Scientist: The target is a bacterial hydrogenase maturation protease: MQAAPARVLIGGVGYRWFGDGSFALLAADALAELRWPDGVEVLDLGYGALHVAMDLGDVDPRYERVVLLAVTERGREPGRLYRFDAPPTVPDPQDVQERMYEAGAGVLDLDHLLVIGRHFAALPDDVVVVELEPEPGTLGDQLSAAAQALLPQAVELVRGEVLAAARIPVTG
The starting binder is: MKRRRRNIRRIFLLNEFGYFLGRGIEIFSNSDDDPDELKKAIRKFDAAKILADILIDEIIEFIEEEEEEE

Structure prediction before any mutation:
């Protein structure tokens, strides 16, 4: 018996008008132009972590893997992509409350989505992040030269993560 | 300035509270006791509960600030 295709989400988390902060959604736009096997979706997740969590929790069938594009200042070498797994956590209730307040005030980043999403059990165990460390001081609507050059690499990294997941058997 | 920003924040929180409470009520009322629909309603009610807690904390903080300025 052949396994059904894995249900995989590619999601962009970020803004569209803050220099390198726009990278995640621009990369998601590029990914949306590609052809994907059945079961793969590309979504703009930049509409608020609480609303995203509710929508993802309501999806049937649930995604088995979520690949997130993001931009986060973490003190790493700027202008580079970083890939990491985001395994399940049990968030502290006070942290969830504070992040829901901040998300309602317009804070839109990966960490808010992960904490809120885990609290509401909206994310699968299998979450992968492809994250840009932005160049400092990039304001305006243009990506830095480094970030612009990284768009094809981000697309290829995400393609690799998604196509590897397509071989995962669908079992109960 | 401070007062205007505070009022905008309170209006936003009240709207989000009402929205998720309303969504929870709607889903629950239409669920026909389907467990998958009941789980969706629980998530909306949980969000509304947390938003209510945020509103209560905002009010307590404001009261404490007013009392300390006396």
């Amino acid at each position: 018996m052949q396994a059904a295709p894995a249900r995989v989400l590619i999601g962009g988390v970020g803004y569209r008008w803050f220099g390198d902060g726009s990278f995640a959604l621009l990369a998601a736009d590029a990914l949306a132009e590609l052809r994907w096997p059945d079961g793969v979706e590309v979504l703009d997740l930049g509409y608020g972590a609480l609303h995203v969590a509710m929508d993802l929790g309501d999806v049937d069938p649930r995604y088995e893997r979520v690949v997130l594009l993001a931009v986060t200042e973490r003190g790493r070498e700027p202008g580079r992509l970083y890939r990491f797994d985001a395994p399940p956590t049990v968030p502290d209730p006070q942290d969830v409350q504070e992040r829901m307040y901040e998300a309602g005030a317009g804070v839109l980043d990966l960490d808010h989505l992960l904490v809120i999403g885990r609290h509401f059990a909206a994310l699968p165990d299998d979450v992968v992040v492809v994250e840009l460390e932005p160049e400092p001081g990039t304001l305006g609507d243009q990506l830095s030269a480094a970030a612009q050059a990284l768009l094809p690499q981000a697309v290829e990294l995400v393609r690799g993560e998604v196509l590897a997941a397509a071989r995962i058997p669908v079992t109960g | 300035m401070k007062r205007r920003r505070r009022n905008i924040r309170r209006i936003f929180l009240l709207n989000e509270f009402g929205y998720f409470l309303g969504r929870g009520i709607e889903i629950f009322s239409n669920s026909d006791d389907d467990p998958d629909e009941l789980k969706k309603a629980i998530r909306k009610f949980d969000a509304a509960k947390i938003l209510a807690d945020i509103l209560i904390d905002e009010i307590i903080e404001f009261i404490e600030e007013e009392e300390e300025e006396e």

Colleague: All structures and outcomes here are computed predictions, not assay measurements.

Scientist: Do R9L and F12H make a tighter or looser binder?

Colleague: Tighter, by prediction, so this becomes the template. In the binder's first helix, L9 gives up arginine's hydrogen bond to target Y101 but lies against both Y101 and A105. H12, like the phenylalanine, touches target G104. Leucine may suit that nonpolar patch, though neither swap is isolated.

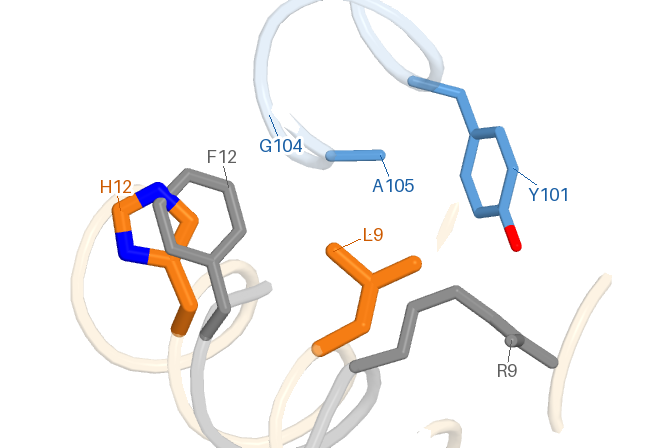
R9L and F12H beside target Y101, G104 and A105, with old side chains gray, new ones orange and target residues blue. These views use one predicted model apiece and draw its polar contacts as dashes; some don't hold up in repeat predictions, and the text doesn't count them.

Scientist: Do K40R, K44Y, D53N and E61K, in the second helix, make the association less stable?

Colleague: No, predicted stability is about the same, and the template stays. R40 gains a salt bridge to target D58, while Y44 trades one for a hydrogen bond, so the effects may cancel. Binder positions 53 and 61 contribute little contact.

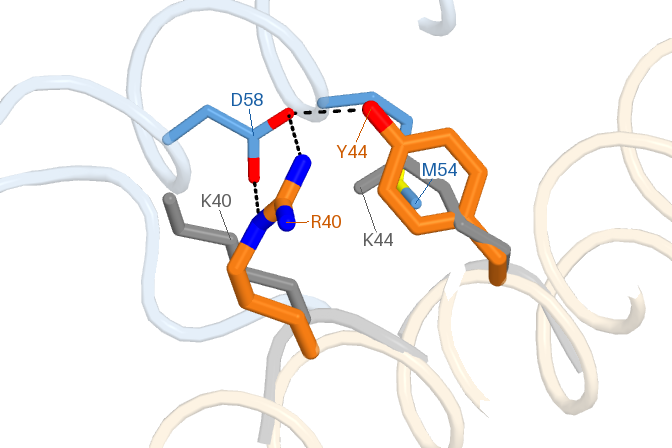
K44Y and K40R near target M54 and D58.

Scientist: True or false: N7E, H12F, K44Y and F45L loosen binding.

Colleague: False; predicted binding is roughly equal, so none is kept. Either ring at binder position 12 touches target G104, and Y44 again hydrogen-bonds to target D58. Binder positions 7 and 45 make no lasting contact.

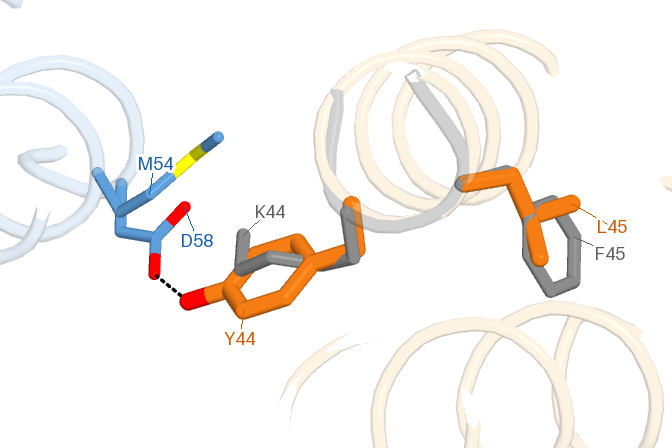
K44Y and F45L, with target M54 and D58.

Scientist: Is the variant with E16H, R43L, A47M and I50H better, worse or the same?

Colleague: Far worse, with no reliable binding arrangement predicted. In the template, E16 hydrogen-bonds to target H51, R43 bridges to target D58, A47 rests against target F120, and I50 meets target M100. The swaps disturb polar and nonpolar contacts together, so the cause is unclear.

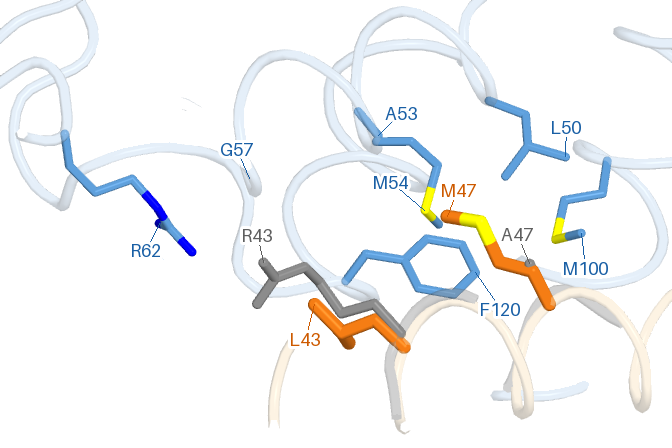
R43L and A47M laid onto the earlier pose, near target M54, G57 and F120.

Scientist: Does binding survive L13I, F20A, I54Q and E58Q intact?

Colleague: No, it weakens greatly in the prediction, and the binder shifts. I13 leaves target Y101, and A20 loses target L50 and H51. Q54 hydrogen-bonds to Y101's backbone but abandons target Q97 and M100, while Q58 loses touch. Lost hydrophobic coverage is a likely cause.

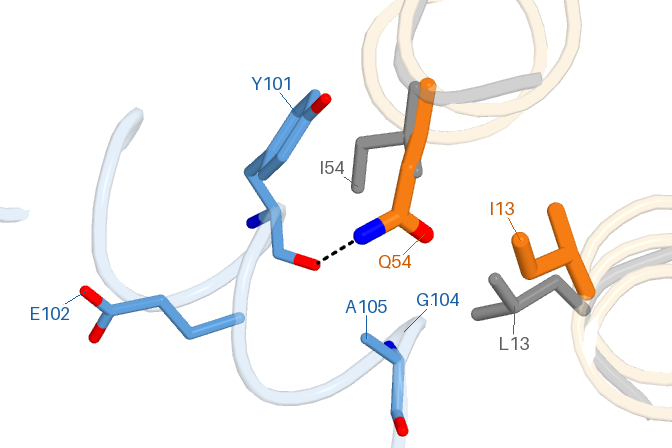
I54Q and L13I near target Y101 and G104, with the old binder laid onto the new pose.

Scientist: Do A47F and E58S bring a gain in affinity?

Colleague: No, predicted affinity drops sharply, and the binder's placement is uncertain. A phenyl ring may not fit where alanine meets target F120. Serine may also be too short to reach target Y101 as glutamate does.

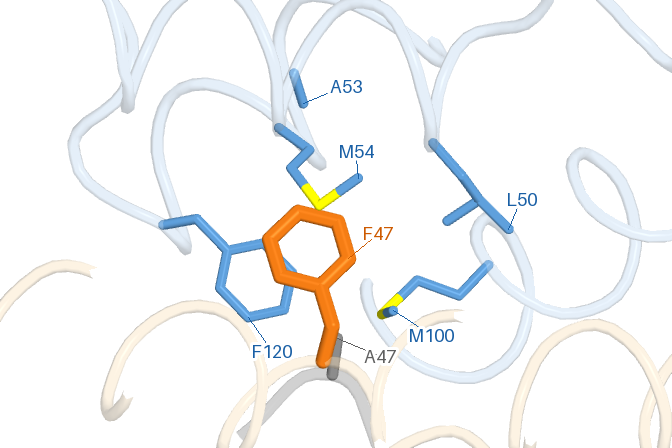
A47F among target L50, M54, M100 and F120.

Scientist: Tighter or looser with L13M and D53P?

Colleague: Much looser, as modelled. M13 keeps target Y101 and adds G104, while position 53 still only grazes target Q97. But binder I54 loses target M100, and binder D57 loses its hydrogen bond to Q97. Proline lacks a backbone NH and may distort the second helix.

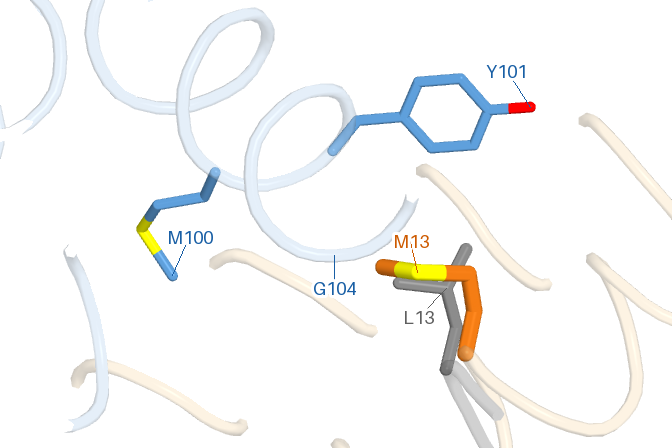
L13M beside target M100, Y101 and G104.

Scientist: Do R43L and E58L destabilize the complex?

Colleague: Yes, it is predicted to be less stable. Binder L58 still touches target Y101, but L43 retains only target F120. Arginine's contact with target M54, hydrogen bond to the G57 backbone and salt bridge to D58 all go. That probably outweighs removing a positive charge near target R62.

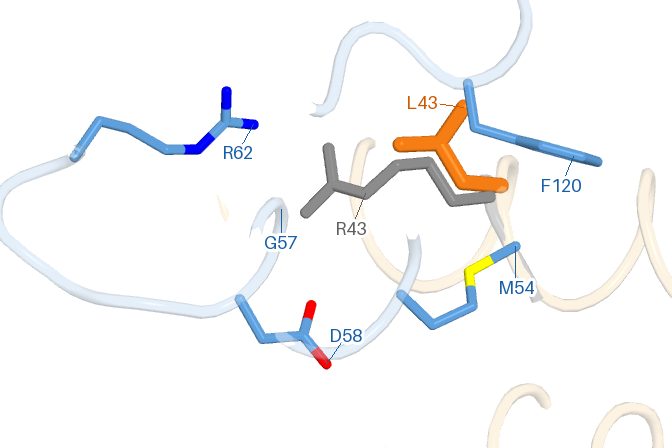
R43L with target M54, G57, D58, R62 and F120.

Scientist: True or false: A47P with E58D binds less tightly.

Colleague: True, far less by prediction, and no dependable structure emerges. Proline could bend the helix where alanine meets target F120, and aspartate shortens the side chain that reaches target Y101.

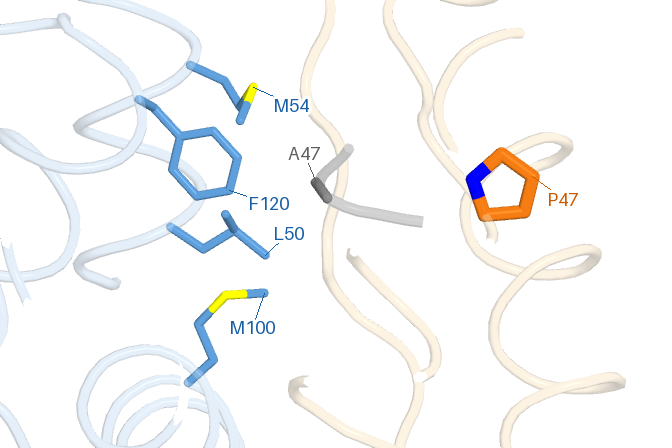
A47P laid onto the earlier pose, near target M54, M100 and F120.

Scientist: Better, worse or the same with D46A, A47L, D53Q and I54T?

Colleague: Predicted to be far worse, with the binding position unresolved. Alanine cannot make D46's hydrogen bond to target H119, leucine may crowd target F120, and threonine offers less nonpolar surface to target M100 and Y101. Their shares can't be separated.

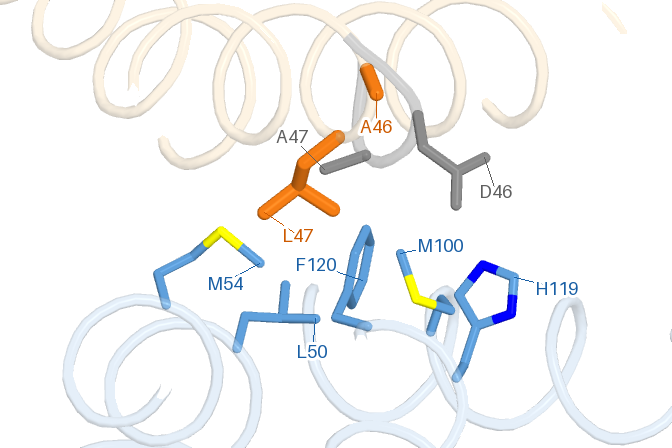
A47L and D46A near target M100, H119 and F120.

Scientist: Does binding hold up through H12L, R43Y, D46A and A47M?

Colleague: No, it is expected to weaken severely, and the complex can't be modelled reliably. The swaps remove the ring beside target G104, the charge pairing with target D58 and the hydrogen-bond partner of target H119. Methionine also adds bulk near target F120.

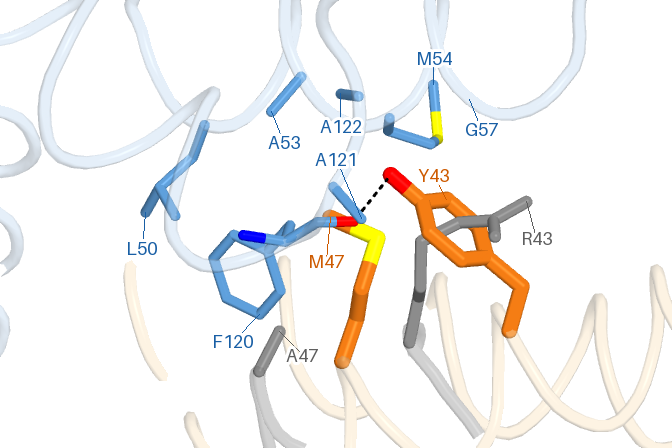
R43Y and A47M near target M54, G57 and F120.

Scientist: Are F20S and K40R affinity-raising swaps?

Colleague: No, computed affinity falls steeply. R40 bridges to target D58, but small, polar S20 loses the phenyl ring's hold on target L50, H51 and M54. Binder R43 also slips off M54 and F120. Since K40R appears harmless in the second step, F20S is the likelier cause.

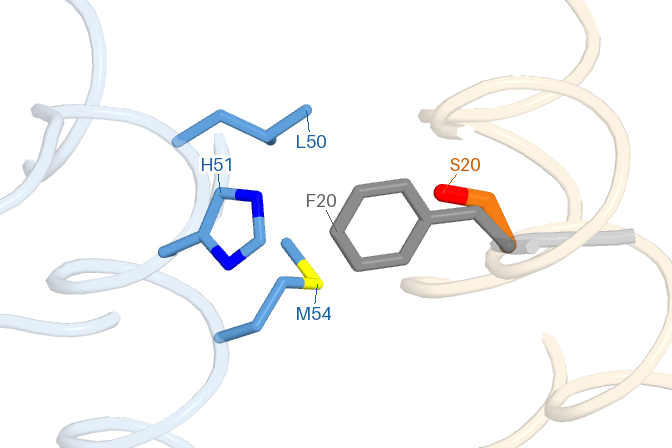
F20S facing target L50, H51 and M54.

Scientist: Do D46K and A47G tighten or loosen binding?

Colleague: They loosen it greatly in the prediction, leaving no trustworthy placement. Lysine reverses the charge beside target H119. Glycine removes the methyl group touching target F120 and favors a helix less, so smaller isn't necessarily safer.

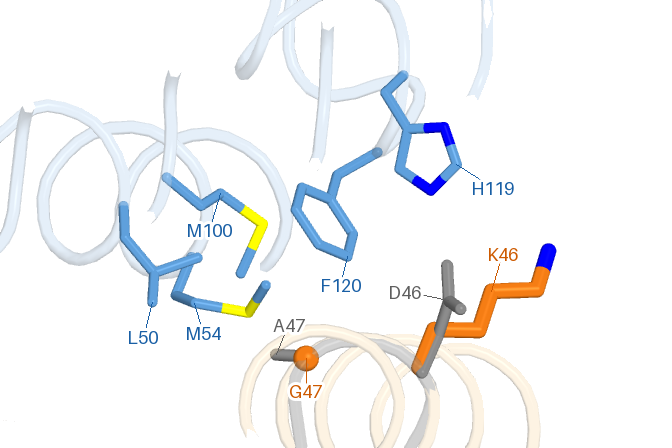
A47G and D46K laid onto the earlier pose, near target H119 and F120.

Scientist: Is the association less stable with L13F, D36K, K40R and E70G?

Colleague: No, it is predicted to be more stable, and this becomes the template. F13 covers target G104 as well as Y101. K36 forms a new salt bridge with target D60, and R40 with target D58. Binder L51 gains target L50, binder E58 leaves Y101, and terminal G70 makes no lasting contact. Broader coverage and complementary charge probably help, but no swap earns sole credit.

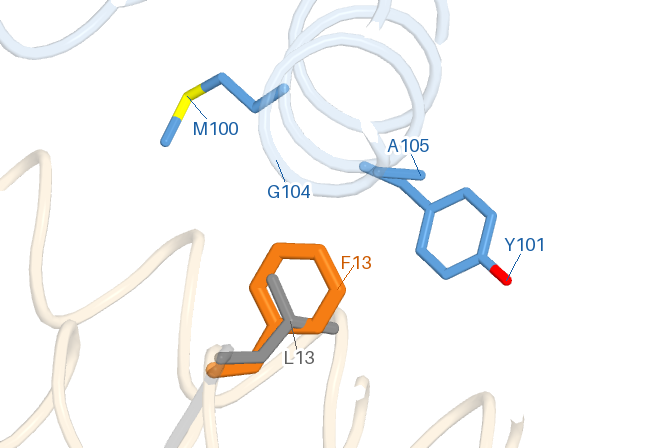
L13F beside target M100, Y101, G104 and A105.

Scientist: True or false: D46E and I50V weaken binding.

Colleague: True, by prediction, so neither is kept. V50 still meets target Q97 and M100. E46 stays against target F120 but loses the hydrogen bond to H119, suggesting that length matters as well as charge.

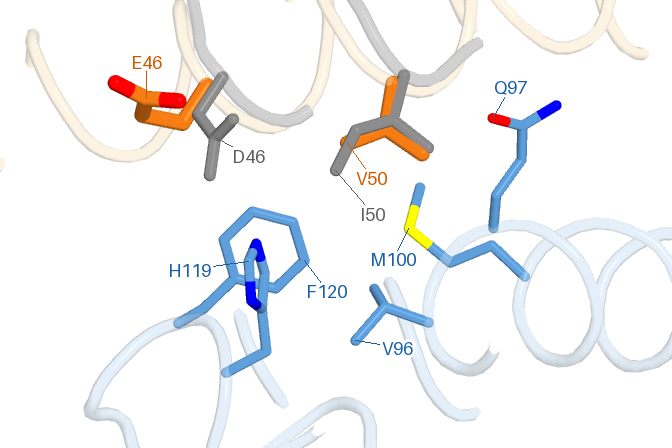
I50V and D46E near target Q97, M100, H119 and F120.

Scientist: Which design is best overall?

Colleague: The one carrying R9L, F12H, L13F, D36K, K40R and E70G. It is predicted to bind far better than the start, with a confidently modelled interface: MKRRRRNILRIHFLNEFGYFLGRGIEIFSNSDDDPKELKRAIRKFDAAKILADILIDEIIEFIEEEEEEG

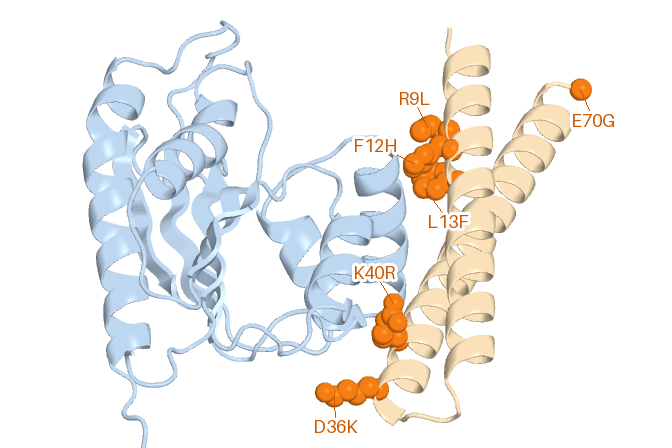
The final complex, with the target pale blue, the binder pale orange and side chains that differ from the start as orange spheres.

Scientist: What does this target want from a binder?

Colleague: The predictions favor a hydrophobic center: binder F20, I50, L51 and I54 over target L50, M54 and M100, with L9, H12 and F13 along target Y101, G104 and A105. They favor positive side chains at binder positions 36, 40, 43 and 44, facing target D58 and D60. Binder E16, D46 and D57 supply hydrogen bonds to target H51, H119 and Q97, respectively.

Alanine looks best at binder position 47, where larger residues, glycine and proline all accompany large predicted losses, though always alongside other swaps. The predictions also argue against shrinking F20, making I54 polar, replacing R43 or D46, and putting proline in the second helix.